Shaping a helical minibinder against a PadR regulator

We begin with a 63-residue minibinder that lays its second helix against the N-terminal domain of a PadR transcription regulator from Actinomycetes. Everything said here about binding comes from computed structures, and neither the poses nor the outcomes are measured.

The target: MTAMREPTFLVLTALADGPLHGYGVIQEVSALSQGETVLGAGTLYGALDRLAERGLVAVDREEAVDGRLRRYYRLTDDGAAALAAEVARLRRNASAAEARLRRRPGPAFGATSGATA

The starting design: SEELEKEEKELLEQIAEIRKKYEAAKKKAEENPSPEIQKELDDLNYEMNILMDMLDDVRRRMQ

Co-folded model of the target and the binder:
């Protein structure tokens, strides 16, 4: 199973709470990634178009706001399933890494509690 | 702020580039109308609308 690219993961996550228009998705991706991922307008539109071709998102509605047409996208059931599968994959990988880090040889005192500084 | 002014400039440049693509596609559509060229026009318009929303937000924050 091919891992989901992080920008795709963030876009699907942004849509999980409800429909968003294009700039709304850009804002949520930035917030979710703590500013590390900031999508350009063209990059986002291309990603949404490809995700729609795959049936993972769909156009929810279009409306006129301040004389400009806004297109709202929503996560589909297939998109939600793909996102949930990626969450499971990430959790397995994180657990494996944490287990290996706990077994690393390291400073003898590195496992002490935070009882003193 | 300097960061907002840089952001505004970059958005204006992107809007100008999309406008150039739109005008070229519009000329093609006038010469040879097709569903494919109409889709291109619609796509460019939606991208421009996203950029305009971003620009509006930057300008609001500059005030």
């Amino acid at each position: 199973m091919t891992a989901m690219r992080e920008p795709t993961f963030l876009v699907l996550t942004a849509l999980a709470d409800g429909p968003l228009h294009g700039y709304g998705v850009i804002q949520e991706v930035s917030a979710l990634s703590q500013g590390e991922t900031v999508l350009g307008a063209g990059t986002l539109y291309g990603a949404l178009d490809r995700l729609a071709e795959r049936g993972l998102v769909a156009v929810d509605r279009e409306e006129a706001v301040d004389g400009r047409l806004r297109r709202y996208y929503r996560l589909t059931d297939d998109g939600a399933a793909a996102l949930a599968a990626e969450v499971a994959r990430l959790r397995r990988n994180a657990s494996a890494a944490e287990a290996r880090l706990r077994r690393r040889p390291g400073p003898a005192f590195g496992a002490t509690s935070g009882a003193t500084a | 702020s300097e960061e907002l002014e840089k952001e505004e400039k970059e958005l204006l440049e992107q809007i100008a580039e999309i406008r150039k693509k739109y005008e070229a596609a519009k000329k093609k559509a006038e010469e040879n109308p097709s569903p494919e060229i109409q889709k291109e026009l619609d796509d460019l318009n939606y991208e421009m609308n996203i950029l305009m929303d971003m620009l509006d937000d930057v300008r609001r924050r500059m005030q």

Toward one end of the interface, the binder's Asp43 and Tyr46 meet the target's Tyr45. In the middle, the binder's Ile50 rests against the target's Gly22, Tyr23 and Ala41. Further along, the binder's Asp53 and Asp56 form salt bridges with target arginines. Each trial makes replacements in the best design so far, the template, and is compared with it.

Trial 1. N49W and D56W put tryptophans in place of Asn49, which touches the target's Arg68 and hydrogen-bonds to the Leu69 backbone, and Asp56, which pairs with Arg68. The combination is expected to reduce affinity. No reliable pose emerges, perhaps because bulky rings displace two polar partners.

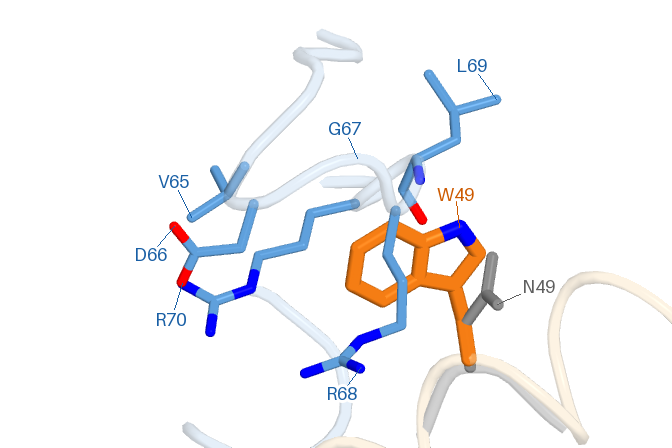
N49W, overlaid on the template's pose near target Arg68 and Leu69, with the old side chain gray, the new one orange and the target blue. The close-ups each come from a single predicted structure, whose polar contacts are dashed; the text follows the consensus of the predictions, so the two can differ.

Trial 2. E47W replaces a glutamate that lies against the target's Ala41 and Gly42, hydrogen-bonding to the latter's backbone, while M52E replaces a methionine touching Arg68. We expect reduced affinity. The binder's placement becomes uncertain, and we cannot separate the two effects.

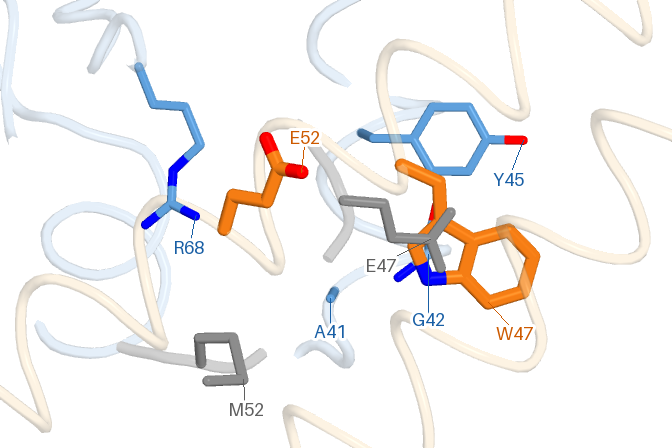
E47W and M52E with target Ala41, Gly42, Tyr45 and Arg68.

Trial 3. L51I moves the branch point of a side chain that contacts the target's Ala41. Affinity is expected to stay about the same, and we keep leucine. Isoleucine makes the same contact, suggesting that either shape serves.

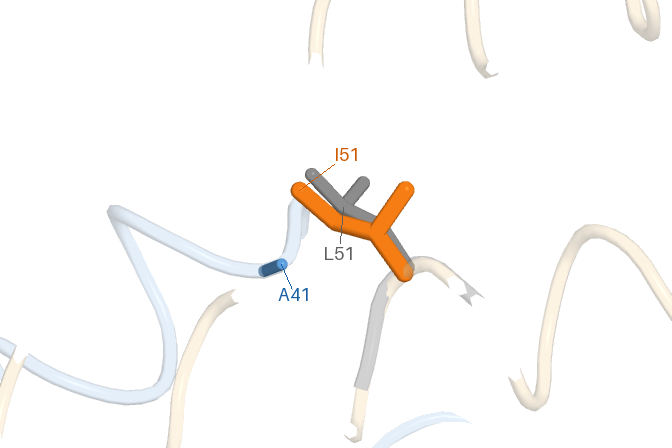
L51I beside target Ala41.

Trial 4. E47D shortens the acid that bonds to the target's Gly42 backbone. This is expected to reduce affinity, and the pose becomes unreliable. The charge is unchanged, so reach may matter: aspartate could fall short of that backbone.

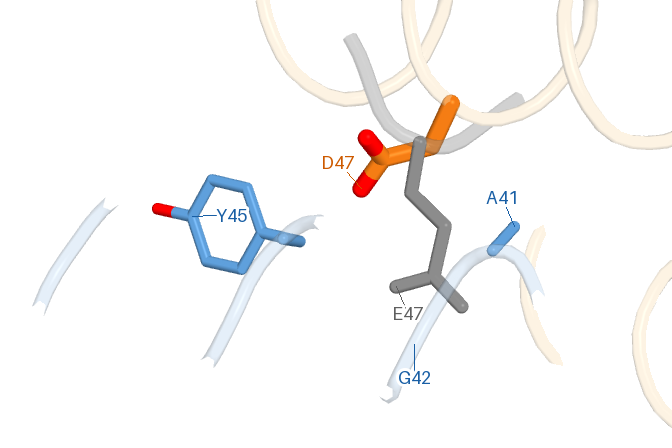
E47D near target Ala41, Gly42 and Tyr45.

Trial 5. E47R reverses the charge beside the target's Gly42, L51A trims the side chain on Ala41, and M52L changes the one on Arg68. Together they are expected to reduce affinity. Without a dependable pose, we cannot tell which does the damage.

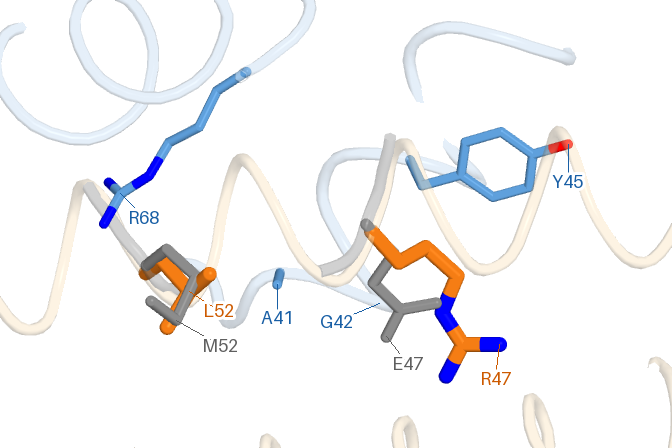
E47R and M52L with target Ala41, Gly42, Tyr45 and Arg68.

Trial 6. N49R and M52S alter two residues that touch the target's Arg68. Reduced affinity is the expectation. The model finds no convincing placement; plausibly, a new positive charge sits poorly beside Arg68 while serine offers it little surface.

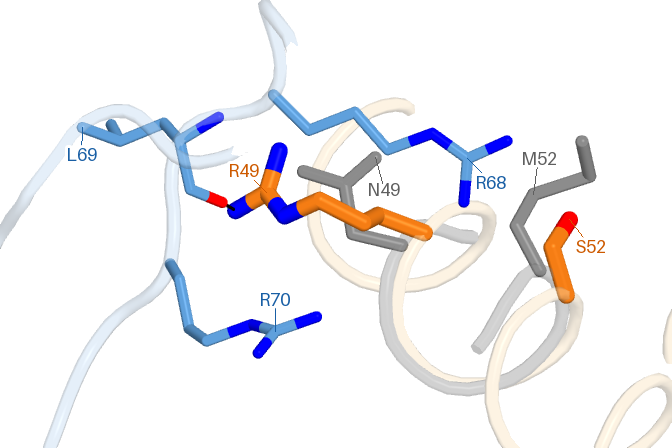
N49R and M52S near target Arg68, Leu69 and Arg70.

Trial 7. N49L makes the partner of the target's Leu69 backbone nonpolar, and L51N makes the partner of Ala41 polar. The exchange is expected to reduce affinity. The pose is uncertain, but each position may have received the opposite of the chemistry it prefers.

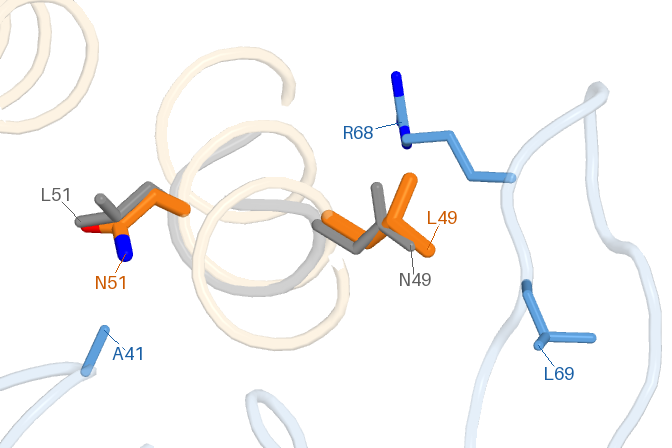
N49L and L51N, overlaid on the template's pose, with target Ala41, Arg68 and Leu69.

Trial 8. M54A cuts a methionine resting on the target's Tyr23 down to a methyl group. This is expected to enhance affinity, and it becomes the template. Alanine still touches Tyr23, and the binder's Asp53 gains contact with His21, although its Asp56 now approaches the like-charged Asp66. The smaller side chain may let the helix settle closer.

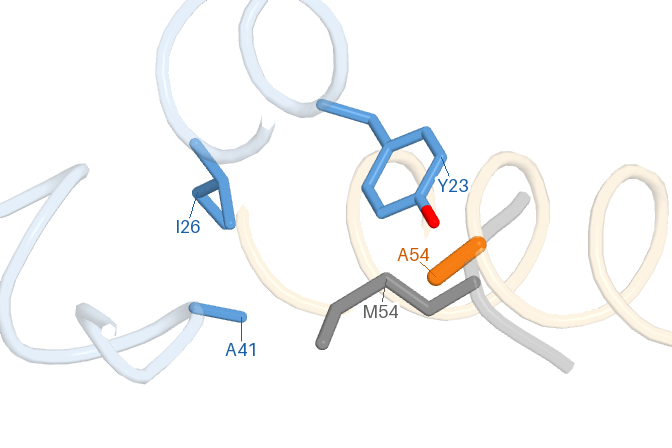
M54A with target Tyr23, Ile26 and Ala41.

Trial 9. Y46W replaces a tyrosine that touches the target's Tyr45 and Arg71 and hydrogen-bonds to Glu62 and Arg71. With it come L51K at Ala41 and A54W at Tyr23. We expect the set to reduce affinity. No trustworthy pose results; crowding at Tyr23 is one possible cause.

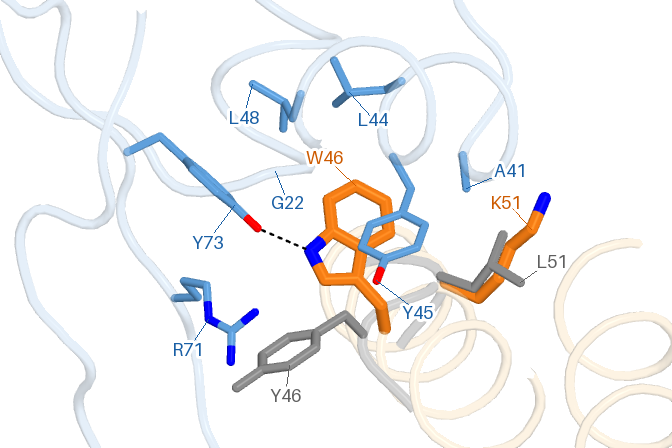
Y46W and L51K with target Ala41, Tyr45, Arg71 and Tyr73.

Trial 10. I50M puts a flexible chain in place of the branched one touching the target's Gly22, Tyr23 and Ala41. Affinity is expected to fall. The placement is unresolved, and methionine may simply fit this central patch less snugly.

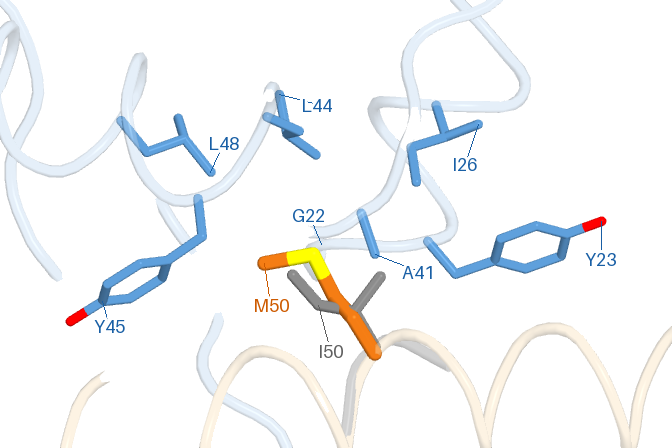
I50M among target Gly22, Tyr23, Ala41 and Leu44.

Trial 11. E47A and I50V shrink side chains on the target's Gly42 and Ala41, and A54S adds a hydroxyl beside Tyr23. The three are expected to reduce affinity sharply. There is no credible pose, possibly because a hydrogen bond and central packing are given up together.

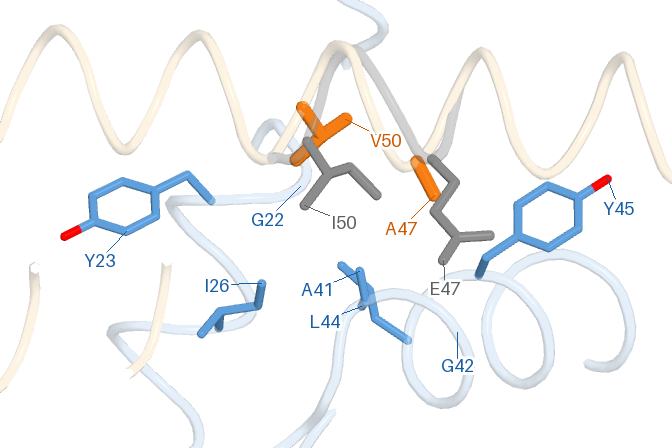
I50V and E47A with target Gly22, Tyr23, Ala41 and Gly42.

Trial 12. K39R changes a lysine paired with the target's Asp49, N49D charges the binder's asparagine at the Leu69 backbone, and R61F replaces an arginine that just grazes Tyr23. A large reduction in affinity is expected. The pose is too uncertain for contacts to explain it.

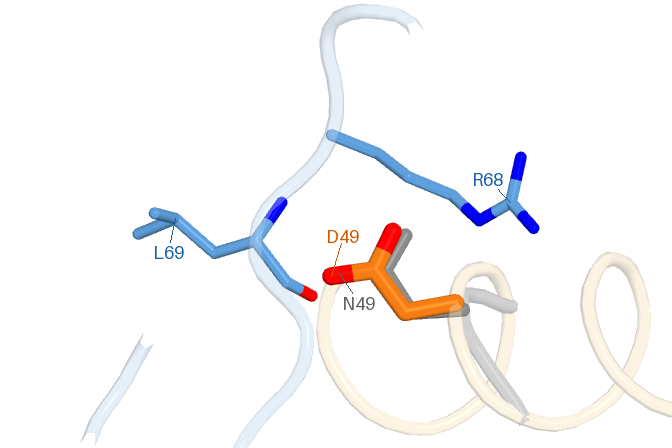
N49D, overlaid on the template's pose, beside target Arg68 and Leu69.

Trial 13. E47L puts a hydrocarbon where glutamate meets the target's Ala41 and Gly42. It is expected to reduce affinity. Leucine touches both residues but loses the hydrogen bond, which suggests that nonpolar contact alone is not enough here.

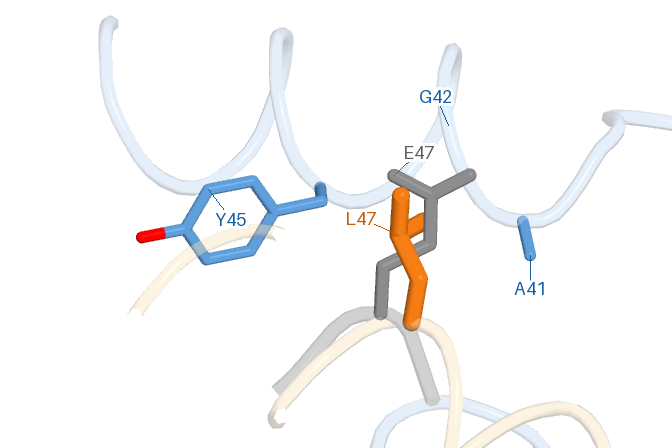
E47L near target Ala41, Gly42 and Tyr45.

Trial 14. Y46R replaces the ring that lies on the target's Tyr45 and bonds to Glu62 and Arg71. We expect reduced affinity. No firm pose is found; in this template, arginine may give up the ring's contacts while crowding Arg71 with like charge.

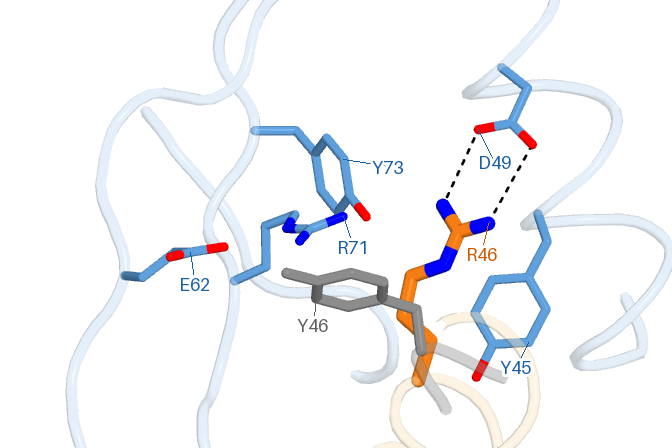
Y46R with target Tyr45, Glu62, Arg71 and Tyr73.

Trial 15. Q14E changes a first-helix residue with no steady target contact, and Y46E replaces the tyrosine on the target's Tyr45 and Arg71. D53E lengthens the acid that touches His21 and Tyr23 and pairs with Arg68 and Arg70. The set is expected to enhance affinity, and all three enter the template. Glu14 remains unengaged. Glu46 keeps touching Tyr45 and Arg71 but now hydrogen-bonds to Tyr73. Glu53 reaches the Tyr23 backbone and loses the Arg68 bridge, while the binder's Asn49 and Ile50 lose contact with Arg68 and Tyr23, respectively. Added negative charge may suit this arginine-rich surface, though no replacement is isolated.

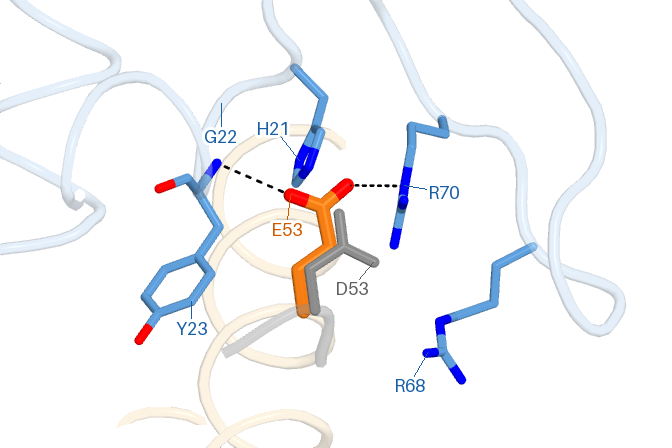
D53E with target His21, Tyr23, Arg68 and Arg70.

Trial 16. E53D restores the shorter acid where glutamate bonds to the target's His21, Tyr23 backbone and Arg70. Enhanced affinity is expected, and we carry it forward. Aspartate gives up the backbone bond but pairs with both Arg68 and Arg70, and the binder's Ile50 regains Tyr23. The shorter chain seems to fit better, so the previous gain probably came from the other replacements.

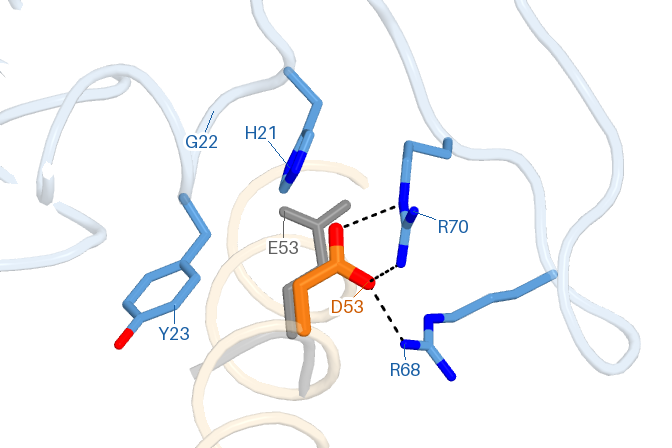
E53D with target His21, Tyr23, Arg68 and Arg70.

Trial 17. E46R reverses the charge of the residue bonded to the target's Tyr73, E47Q neutralizes the one bonded to Gly42, and I50F puts a ring on Gly22, Tyr23 and Ala41. The combination is expected to enhance affinity and becomes the template. The binder shifts. Phe50 now contacts Gly22, Ala41, Leu44, Tyr45, Leu48 and Tyr73, while Arg46 and Gln47 rest on Tyr45, with Arg46 close to the like-charged Arg71. The binder's first helix joins in, Glu7 hydrogen-bonding to Tyr23 and Glu14 to the Gly42 backbone, and its Asp43 backbone bonds to Tyr45. Its Lys39 loses the salt bridge, and Asp53 stops packing against His21 and Tyr23. Filling a hydrophobic pocket is an attractive explanation, but phenylalanine is not tested alone. Notice that Arg46, unfavorable earlier, is accommodated in this new setting.

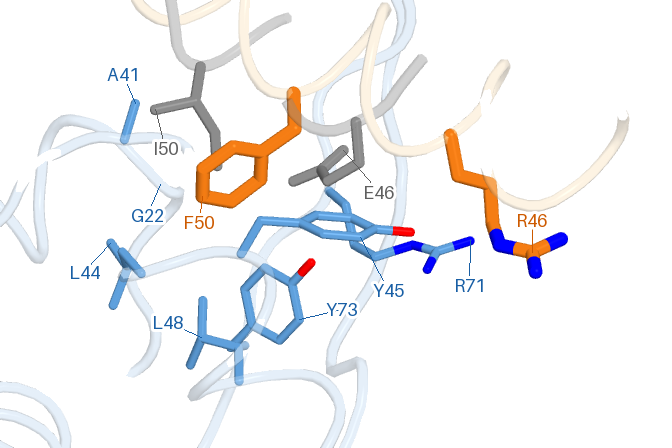
I50F and E46R with target Leu44, Tyr45, Leu48, Arg71 and Tyr73.

Trial 18. L51V shortens the side chain on the target's Ala41, and R61L replaces an arginine that now hydrogen-bonds to Tyr23. We expect enhanced affinity, and both join the template. Val51 keeps its contact, Leu61 lies against Tyr23, and the binder's Glu14 gains a bond to the Ala41 backbone. Closer approach or better covering of the tyrosine could be responsible.

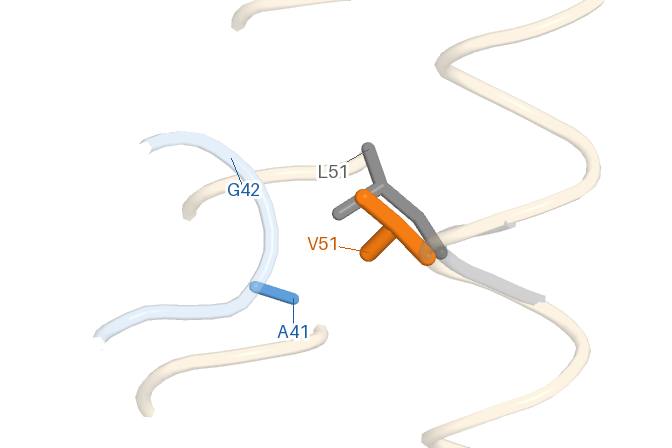
L51V beside target Ala41 and Gly42.

Trial 19. V58T swaps a methyl for a hydroxyl on a valine that contacts the target's Tyr23. This is expected to reduce affinity greatly. Threonine scarcely reaches the ring. Since the two are similar in size, nonpolar character is probably what matters.

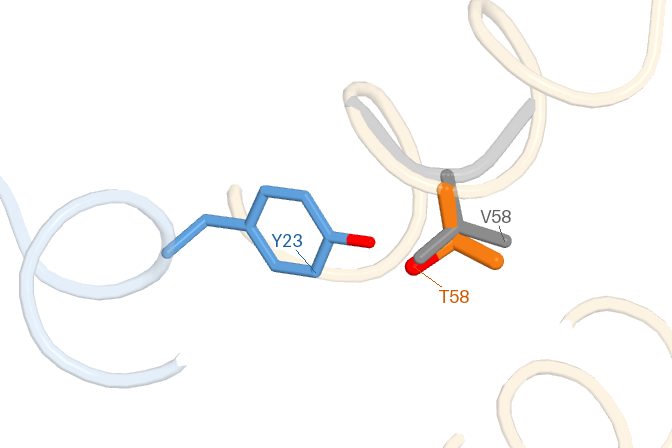
V58T beside target Tyr23.

The best design comes from trial 18. It has a confidently modelled interface and is expected to have far greater affinity than the start.

Its sequence: SEELEKEEKELLEEIAEIRKKYEAAKKKAEENPSPEIQKELDDLNRQMNFVMDALDDVRRLMQ

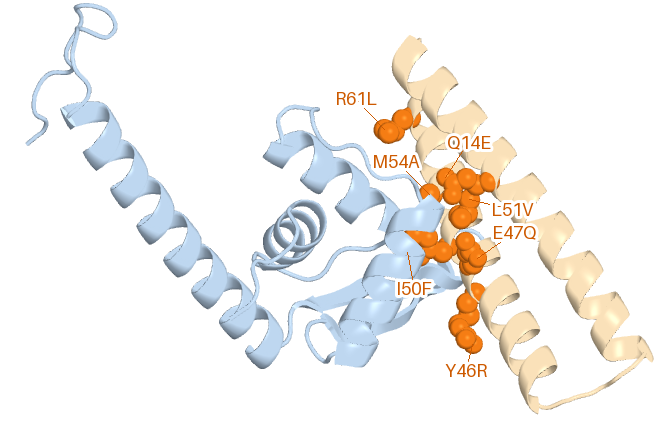
The final complex, with the target pale blue, the binder pale orange and the side chains that differ from the start as orange spheres.

So what does this target want? The predictions favor a large aromatic at binder position 50, reaching the target's Leu44, Tyr45, Leu48 and Tyr73, at least when accompanied by Arg46 and Gln47. They favor nonpolar side chains around the target's Tyr23, with a small alanine at 54, valine at 58 and leucine at 61, and a modest aliphatic residue at 51 against Ala41.

Around that core, the predictions favor polar partners. The binder's Asp53, Asp56 and Asp57 meet the target's Arg68 and Arg70, and its Arg60 meets Asp66. Its Asn49 bonds to the Leu69 backbone, Glu14 to the Ala41 and Gly42 backbone, and Glu7 to Tyr23.

On the evidence of single replacements, the predictions argue against threonine at 58 and, in the earlier pose, methionine at 50 or 54, glutamate at 53, and aspartate or leucine at 47. Every variant that replaces Asn49 also fares worse, though always alongside other changes. And as position 46 shows, a preference found in one pose may not hold once the binder moves.